User: The target is an ArsR family transcriptional regulator from Candidatus Cloacimonadota, possibly just one domain. Where does this antibody Fv sit on it?

Target: MKNKAVIDFDEIDRIIHEPARLKIMICLSMMYKIDFNGLLYHTKLSRGNLSVQLQRLEAAGYIEIEKTFEKRVPRTIAIITDAGTKALRIYKDNLRSILDSEKPE

Starting Fv: VH: EVQLVESGGGLVQPGGSLRLSCAASGFILEDYQMNWVRQAPGKGLEWVANIPGGAGITYYVDSVRGRFTISRDNAKNSLYLQMNSLRAEDTAVYYCARLRTSAGINPDENKSYWGQGTLVTVSS VL: DIQMTQSPSTLSASVGDRVTITCRASQSINSRLAWYQQKPRKAPKLLIYKASNLGSGVPSRFSGSGSGTEFTLTISSLQPDDFATYYCQQYKDFPRTFGGGTKVEIK

Backbone model:
Amino acid sequence: MKNKAVIDFDEIDRIIHEPARLKIMICLSMMYKIDFNGLLYHTKLSRGNLSVQLQRLEAAGYIEIEKTFEKRVPRTIAIITDAGTKALRIYKDNLRSILDSEKPE
Amino acid sequence: EVQLVESGGGLVQPGGSLRLSCAASGFILEDYQMNWVRQAPGKGLEWVANIPGGAGITYYVDSVRGRFTISRDNAKNSLYLQMNSLRAEDTAVYYCARLRTSAGINPDENKSYWGQGTLVTVSS
Amino acid sequence: DIQMTQSPSTLSASVGDRVTITCRASQSINSRLAWYQQKPRKAPKLLIYKASNLGSGVPSRFSGSGSGTEFTLTISSLQPDDFATYYCQQYKDFPRTFGGGTKVEIK
Repeated sequence: MKNKAVIDFDEIDRIIHEPARLKIMICLSMMYKIDFNGLLYHTKLSRGNLSVQLQRLEAAGYIEIEKTFEKRVPRTIAIITDAGTKALRIYKDNLRSILDSEKPE
Repeated sequence: EVQLVESGGGLVQPGGSLRLSCAASGFILEDYQMNWVRQAPGKGLEWVANIPGGAGITYYVDSVRGRFTISRDNAKNSLYLQMNSLRAEDTAVYYCARLRTSAGINPDENKSYWGQGTLVTVSS
Repeated sequence: DIQMTQSPSTLSASVGDRVTITCRASQSINSRLAWYQQKPRKAPKLLIYKASNLGSGVPSRFSGSGSGTEFTLTISSLQPDDFATYYCQQYKDFPRTFGGGTKVEIK
């Protein structure tokens, strides 16, 4: 017997449920931390869009940003937080539940 | 202009309950992690609770865990602190705050925002 | 939990003095430290974030330094508006923790 899911679209995390931010969060869940250029490579986002989306994720508390220097070149490193890791897991569980409720037995 | 306005403080007996409210304007509350910070009369600042933007883990100082609940109402753009089983040591001015947590790609986030506080007195 | 030890607890100084306040963390917090100024019956105001970066509208006489476990706030030439209580706060881990405060008073 399939579990009956409560369909509540308001439980989907609106910060994570955005194409660019979802890509960033998934990359960080696999790598824990990655610099700006690495995120550009994996997400295929523009520099401007990536910057805006990192700001949104940091404001929510899902990532932290470290700025360092390597041979006098600034480096921006994004790091997933415990809150971000938990939020992504909740997001995946909620979305999985919604998608599975649409399948017939 | 970003503003935070606390309300709901007052006098309550030990074991009682209060709900503090914090009305936010000038930003979308749901997009930011938010905090409650308290200050007992004549004492220093003590961080109390954090709620992330969206869904996620809420955090509490150990002395309030299991008694206090931080929450948010997105439609009202308001933050709450439900305080149960109040004790005398919970007596303090309570601030809601958007604290600086970012090393920042965005230079406009080099401020913190605080309400003016609401006093909670727990006394027989 | 990361404990923040702030010293001195009280400091008497005159206008024009150089003032130094220290804050020690019980374990490394990298540079995730903020300094706040609070005047009586007012909410705190951010002075320094990431150990050394000035907050918005903060005068250049304020500076912060340090990383890891030891941090300082310096006021290069104390002004009348600077008599207040100062708190350090770590934001590396939860629970967030503040130092005990340093009250800067008129000598």

Expert: It covers a patch of helices, loops and a strand, centred on target residues 55 to 66. Numbering is sequential along each chain, not an antibody scheme. All structures and binding effects here are computed, and none is an experimental finding.

User: What about heavy-chain G to I at position 56, with light-chain N to Y at position 30?

Expert: This mutant scores far below the starting design, our incumbent. G56 grazed target A83, and N30 grazed target E66. Both replacements add bulk, but without a reliable pose the cause is unclear.

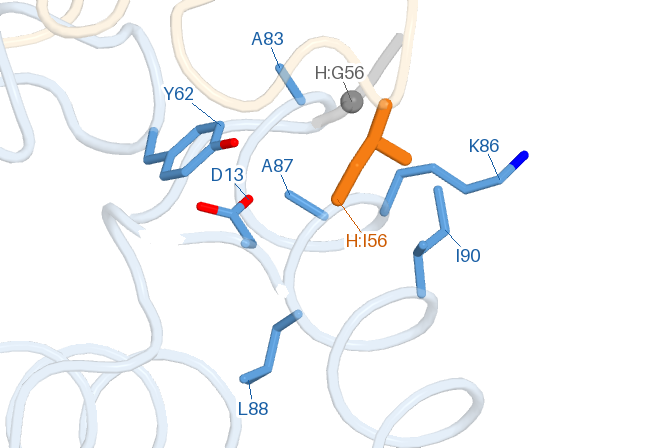
Heavy-chain G to I at position 56, overlaid on the incumbent's pose near target A83 and K86, with old side chain gray, new orange and target blue. Dashes in these pictures mark polar contacts in a single prediction; the description keeps to bonds found in a majority of the models.

User: Heavy-chain G to L at position 54 and I to P at position 105?

Expert: The pair is predicted to diminish binding. G54 brushed target D13, I15 and Y62, while I105 lay against target S51, L54, Q55 and T76. Proline may surrender that packing, though the mutant's placement is uncertain.

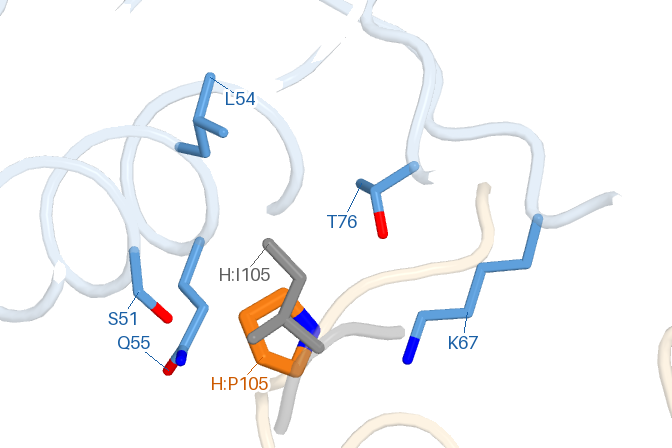
Heavy-chain I to P at position 105, overlaid on the incumbent's pose near target L54 and Q55.

User: Heavy-chain Y to L at position 32 and G to S at position 53?

Expert: Binding is much less likely, by the model, and no dependable pose emerges. Y32 rested on target A59, and G53's backbone hydrogen-bonded to target A60 and Y62. So close an approach may leave no room for a side chain.

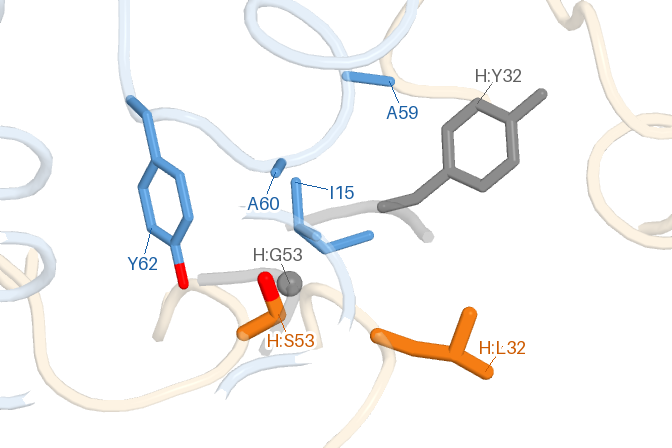
Heavy-chain Y to L at position 32 and G to S at position 53, near target A59, A60 and Y62.

User: Heavy-chain G to R at position 53 and G to L at position 54?

Expert: These are predicted to destabilize the complex greatly. No trustworthy pose results, but replacing both glycines plausibly crowds the CDR-H2 turn against target A60 and Y62.

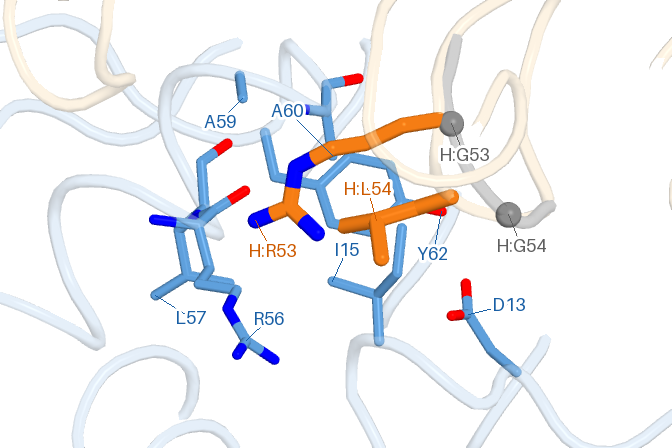
Heavy-chain G to R at position 53 and G to L at position 54, overlaid on the incumbent's pose near target A60 and Y62.

User: Heavy-chain I to D at position 57 and N to G at position 106?

Expert: The mutant scores below the incumbent. I57 leaned on target A83 and K86, and N106 on target Q55. Aspartate offers less nonpolar surface and glycine has no side chain, so packing may suffer, though the new pose is unresolved.

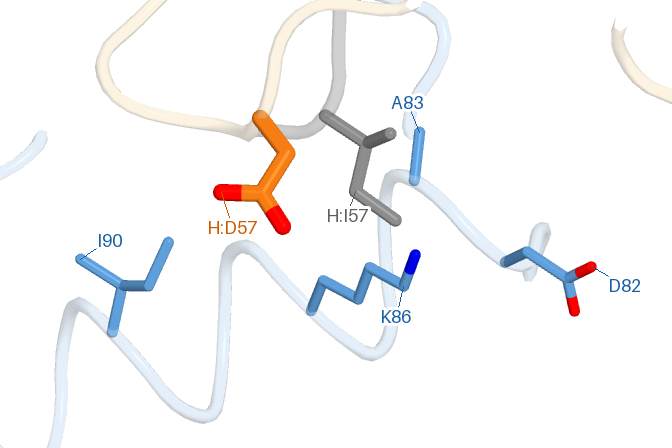
Heavy-chain I to D at position 57, near target A83 and K86.

User: Heavy-chain Q to S at position 33 and Y to H at position 59?

Expert: Together they are predicted to be strongly deleterious. Q33 made a backbone hydrogen bond with target A59, and Y59 skimmed target D82 and A83. Serine could keep that bond, so the old contacts explain little, and the new ones are uncertain.

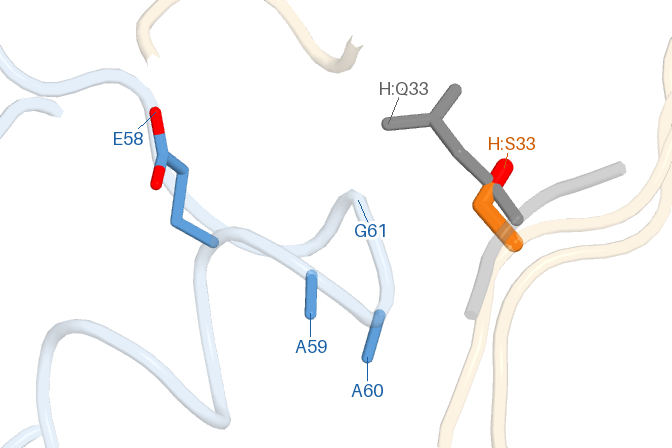
Heavy-chain Q to S at position 33, near target A59 and A60.

User: Heavy-chain Y to K at position 32 and G to Q at position 53?

Expert: Predicted binding diminishes sharply, with no credible pose. The ring against target A59 goes, and the glycine beside target A60 again acquires a side chain. Either could be responsible.

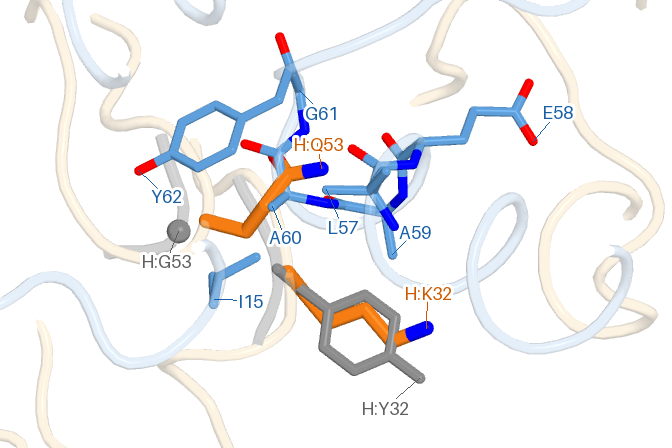
Heavy-chain Y to K at position 32 and G to Q at position 53, overlaid on the incumbent's pose near target A59 and A60.

User: Heavy-chain P to Q at position 52 and G to L at position 54?

Expert: This mutant is less likely to bind, by the model. P52 lightly touched target A60 and Y62, and G54 lay near target D13. The mutant cannot be placed reliably, and the two effects cannot be separated.

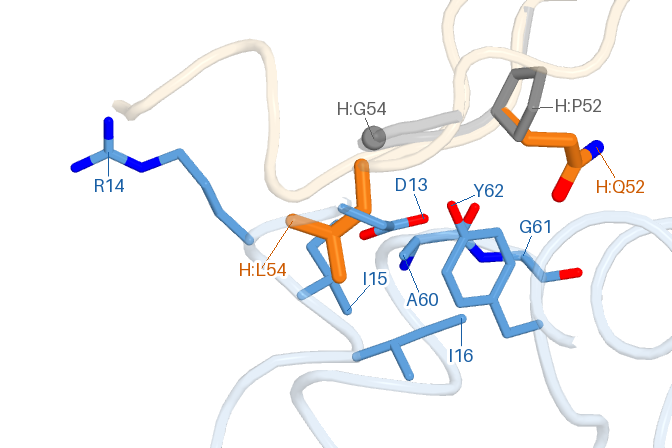
Heavy-chain P to Q at position 52 and G to L at position 54, overlaid on the incumbent's pose near target D13 and Y62.

User: Heavy-chain I to L at position 105 and D to E at position 108?

Expert: The pair is predicted to boost binding, and this mutant becomes the incumbent. L105 keeps target Q55 and reaches I65, giving up S51, L54 and T76. Heavy-chain Q33 gains packing against target A60 and G61. Neither residue at 108 makes steady contact, so leucine's different branching may be what helps, though it is not tested alone.

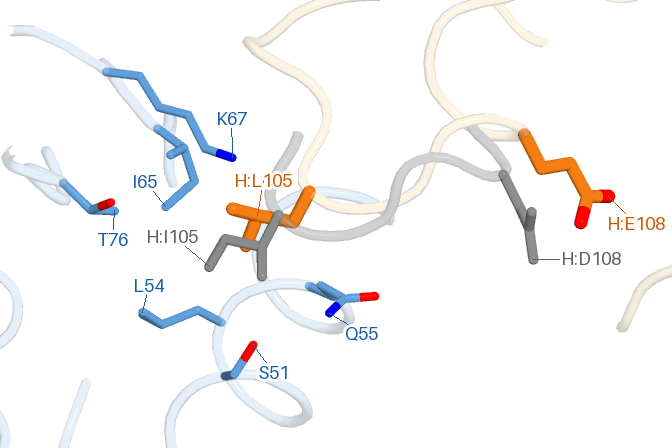
Heavy-chain I to L at position 105 and D to E at position 108, with target Q55 and I65.

User: Heavy-chain G to W at position 53 and L to Y at position 105?

Expert: The mutant scores far below the new incumbent and has no reliable pose. Large rings may fit poorly where G53 bonded to target A60 and Y62, or where L105 met target Q55 and I65.

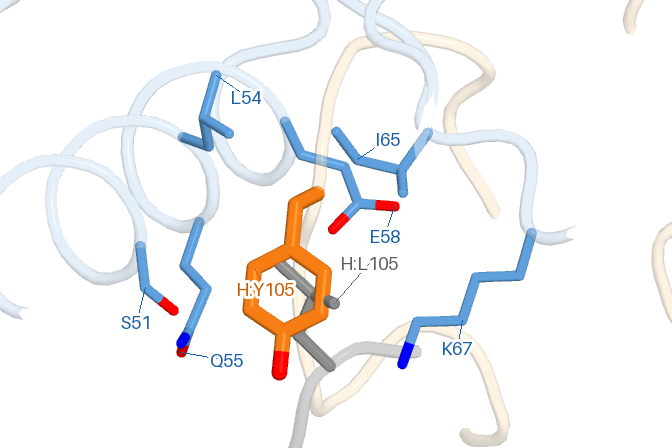
Heavy-chain L to Y at position 105, overlaid on the incumbent's pose near target Q55 and I65.

User: Heavy-chain P to Q at position 52, with light-chain R to Y at position 32?

Expert: These are predicted to stabilize the complex, and both carry forward into a new incumbent. Light-chain Y32 still lies against target E64 but trades arginine's salt bridge there for a hydrogen bond to target E66. Heavy-chain Q52, I57 and Y59 gain packing against target A83, and heavy-chain A55 against target A87, while heavy-chain Q33 and A55 lose some other contacts. CDR-H2 seems to settle onto that helix. Since Q52 earlier scored poorly alongside L54, the leucine may have been the problem.

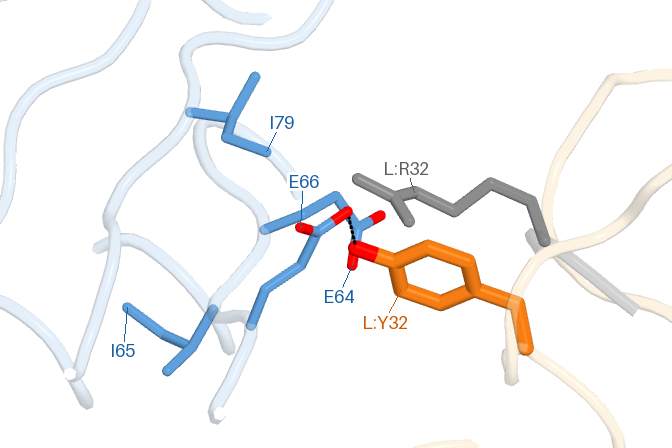
Light-chain R to Y at position 32, near target E64 and E66.

User: Heavy-chain Y to N at position 59, with light-chain N to R at position 30?

Expert: The combination is predicted to be deleterious. Y59 hydrogen-bonded to target D82 and the backbone of A83, and rested against A83. The shorter asparagine makes no lasting contact. Light-chain R30 gains a salt bridge to target E66, apparently too little compensation.

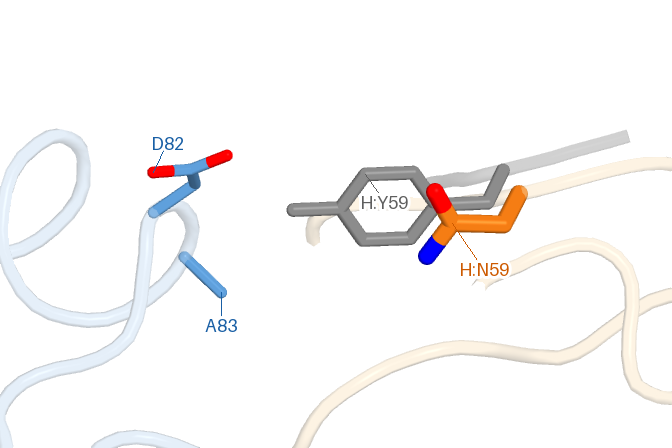
Heavy-chain Y to N at position 59, near target D82 and A83.

User: Heavy-chain R to P at position 100 and L to P at position 105?

Expert: By the model, binding becomes far less likely. R100's salt bridge to target E64 vanishes, and P105 only grazes target Q55 and K67, where leucine sat against Q55. New packing appears elsewhere, but probably cannot offset these losses, and two prolines may distort CDR-H3.

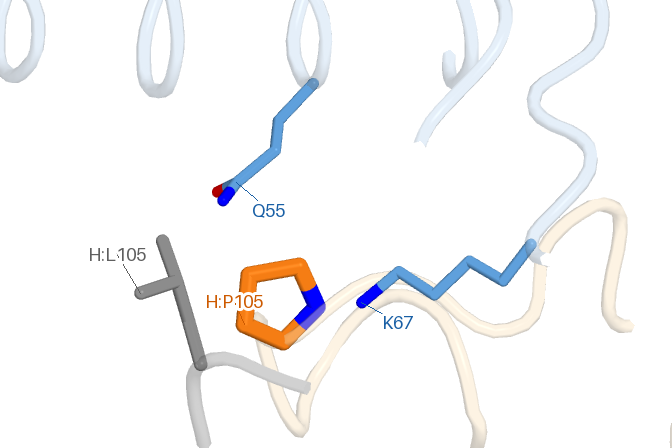
Heavy-chain L to P at position 105 near target Q55 and K67, with the old binder overlaid on the new pose.

User: Heavy-chain G to L at position 54, with light-chain N to K at position 30?

Expert: A large drop in binding is predicted. L54 gains packing against target D13, R14 and I15 and a backbone hydrogen bond to Y62, and light-chain K30 pairs with target E66. However, heavy-chain G53 and A55 lose backbone hydrogen bonds to target Y62 and D13 respectively, and heavy-chain Y59 loses its packing against target A83. Leucine seems to make room by displacing its neighbours.

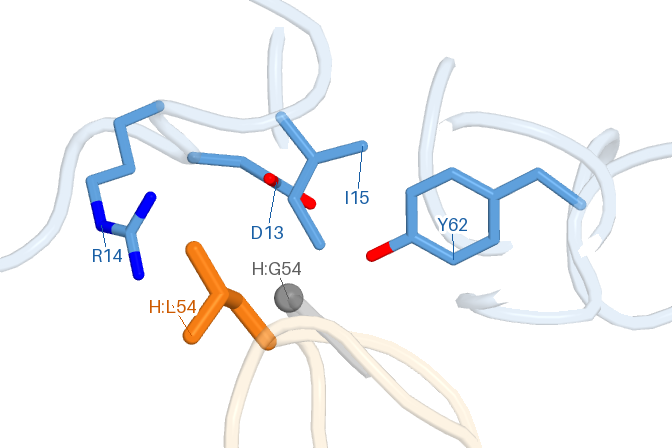
Heavy-chain G to L at position 54, near target D13, R14, I15 and Y62.

User: Heavy-chain Q to Y at position 52, with light-chain Y to F at position 32?

Expert: This mutant scores well below the incumbent, by a wide margin. Light-chain F32 stays against target E64 but lacks the hydroxyl that bonded to E66. Heavy-chain Y52 keeps target A83 and adds G61, and heavy-chain I57 reaches target I90. Yet heavy-chain Y59 loses its target D82 bond and A83 packing, and heavy-chain A55 leaves target A87, suggesting that the added ring shifts CDR-H2.

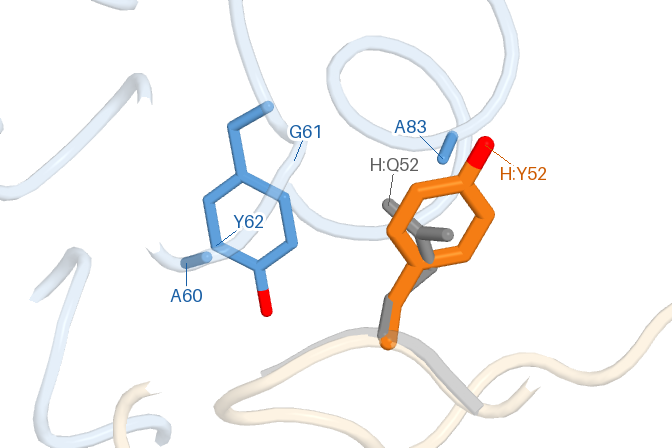
Heavy-chain Q to Y at position 52, near target G61 and A83.

User: Which design is best overall?

Expert: The incumbent, with heavy-chain Q52, L105 and E108 and light-chain Y32. It scores far above the start, and its predicted interface is moderately confident.

Final Fv: VH: EVQLVESGGGLVQPGGSLRLSCAASGFILEDYQMNWVRQAPGKGLEWVANIQGGAGITYYVDSVRGRFTISRDNAKNSLYLQMNSLRAEDTAVYYCARLRTSAGLNPEENKSYWGQGTLVTVSS VL: DIQMTQSPSTLSASVGDRVTITCRASQSINSYLAWYQQKPRKAPKLLIYKASNLGSGVPSRFSGSGSGTEFTLTISSLQPDDFATYYCQQYKDFPRTFGGGTKVEIK

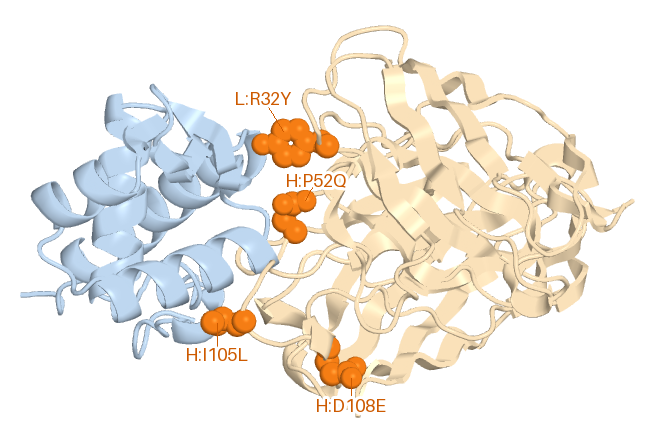
The final complex, with target pale blue, binder pale orange and mutated side chains as orange spheres.

User: What does this target want from a binder?

Expert: The predictions favor a close backbone fit: heavy-chain D31, Q33, G53 and A55 hydrogen-bond to target A59, A60, Y62 and D13, with heavy-chain Y32 resting on A59. Around target A83, they favor heavy-chain glutamine at 52, a nonpolar residue at 57 and tyrosine at 59, long enough to bond to target D82. Target Q55 suits an aliphatic heavy-chain leucine at 105. The acidic strand suits heavy-chain R100 opposite target E64 and a light-chain tyrosine at 32 offering its hydroxyl to target E66.

They disfavor side chains at heavy-chain 53 and 54, prolines at heavy-chain 100 and 105, and new contacts that cost existing hydrogen bonds. Because mutations come in pairs, each single-position preference remains an inference.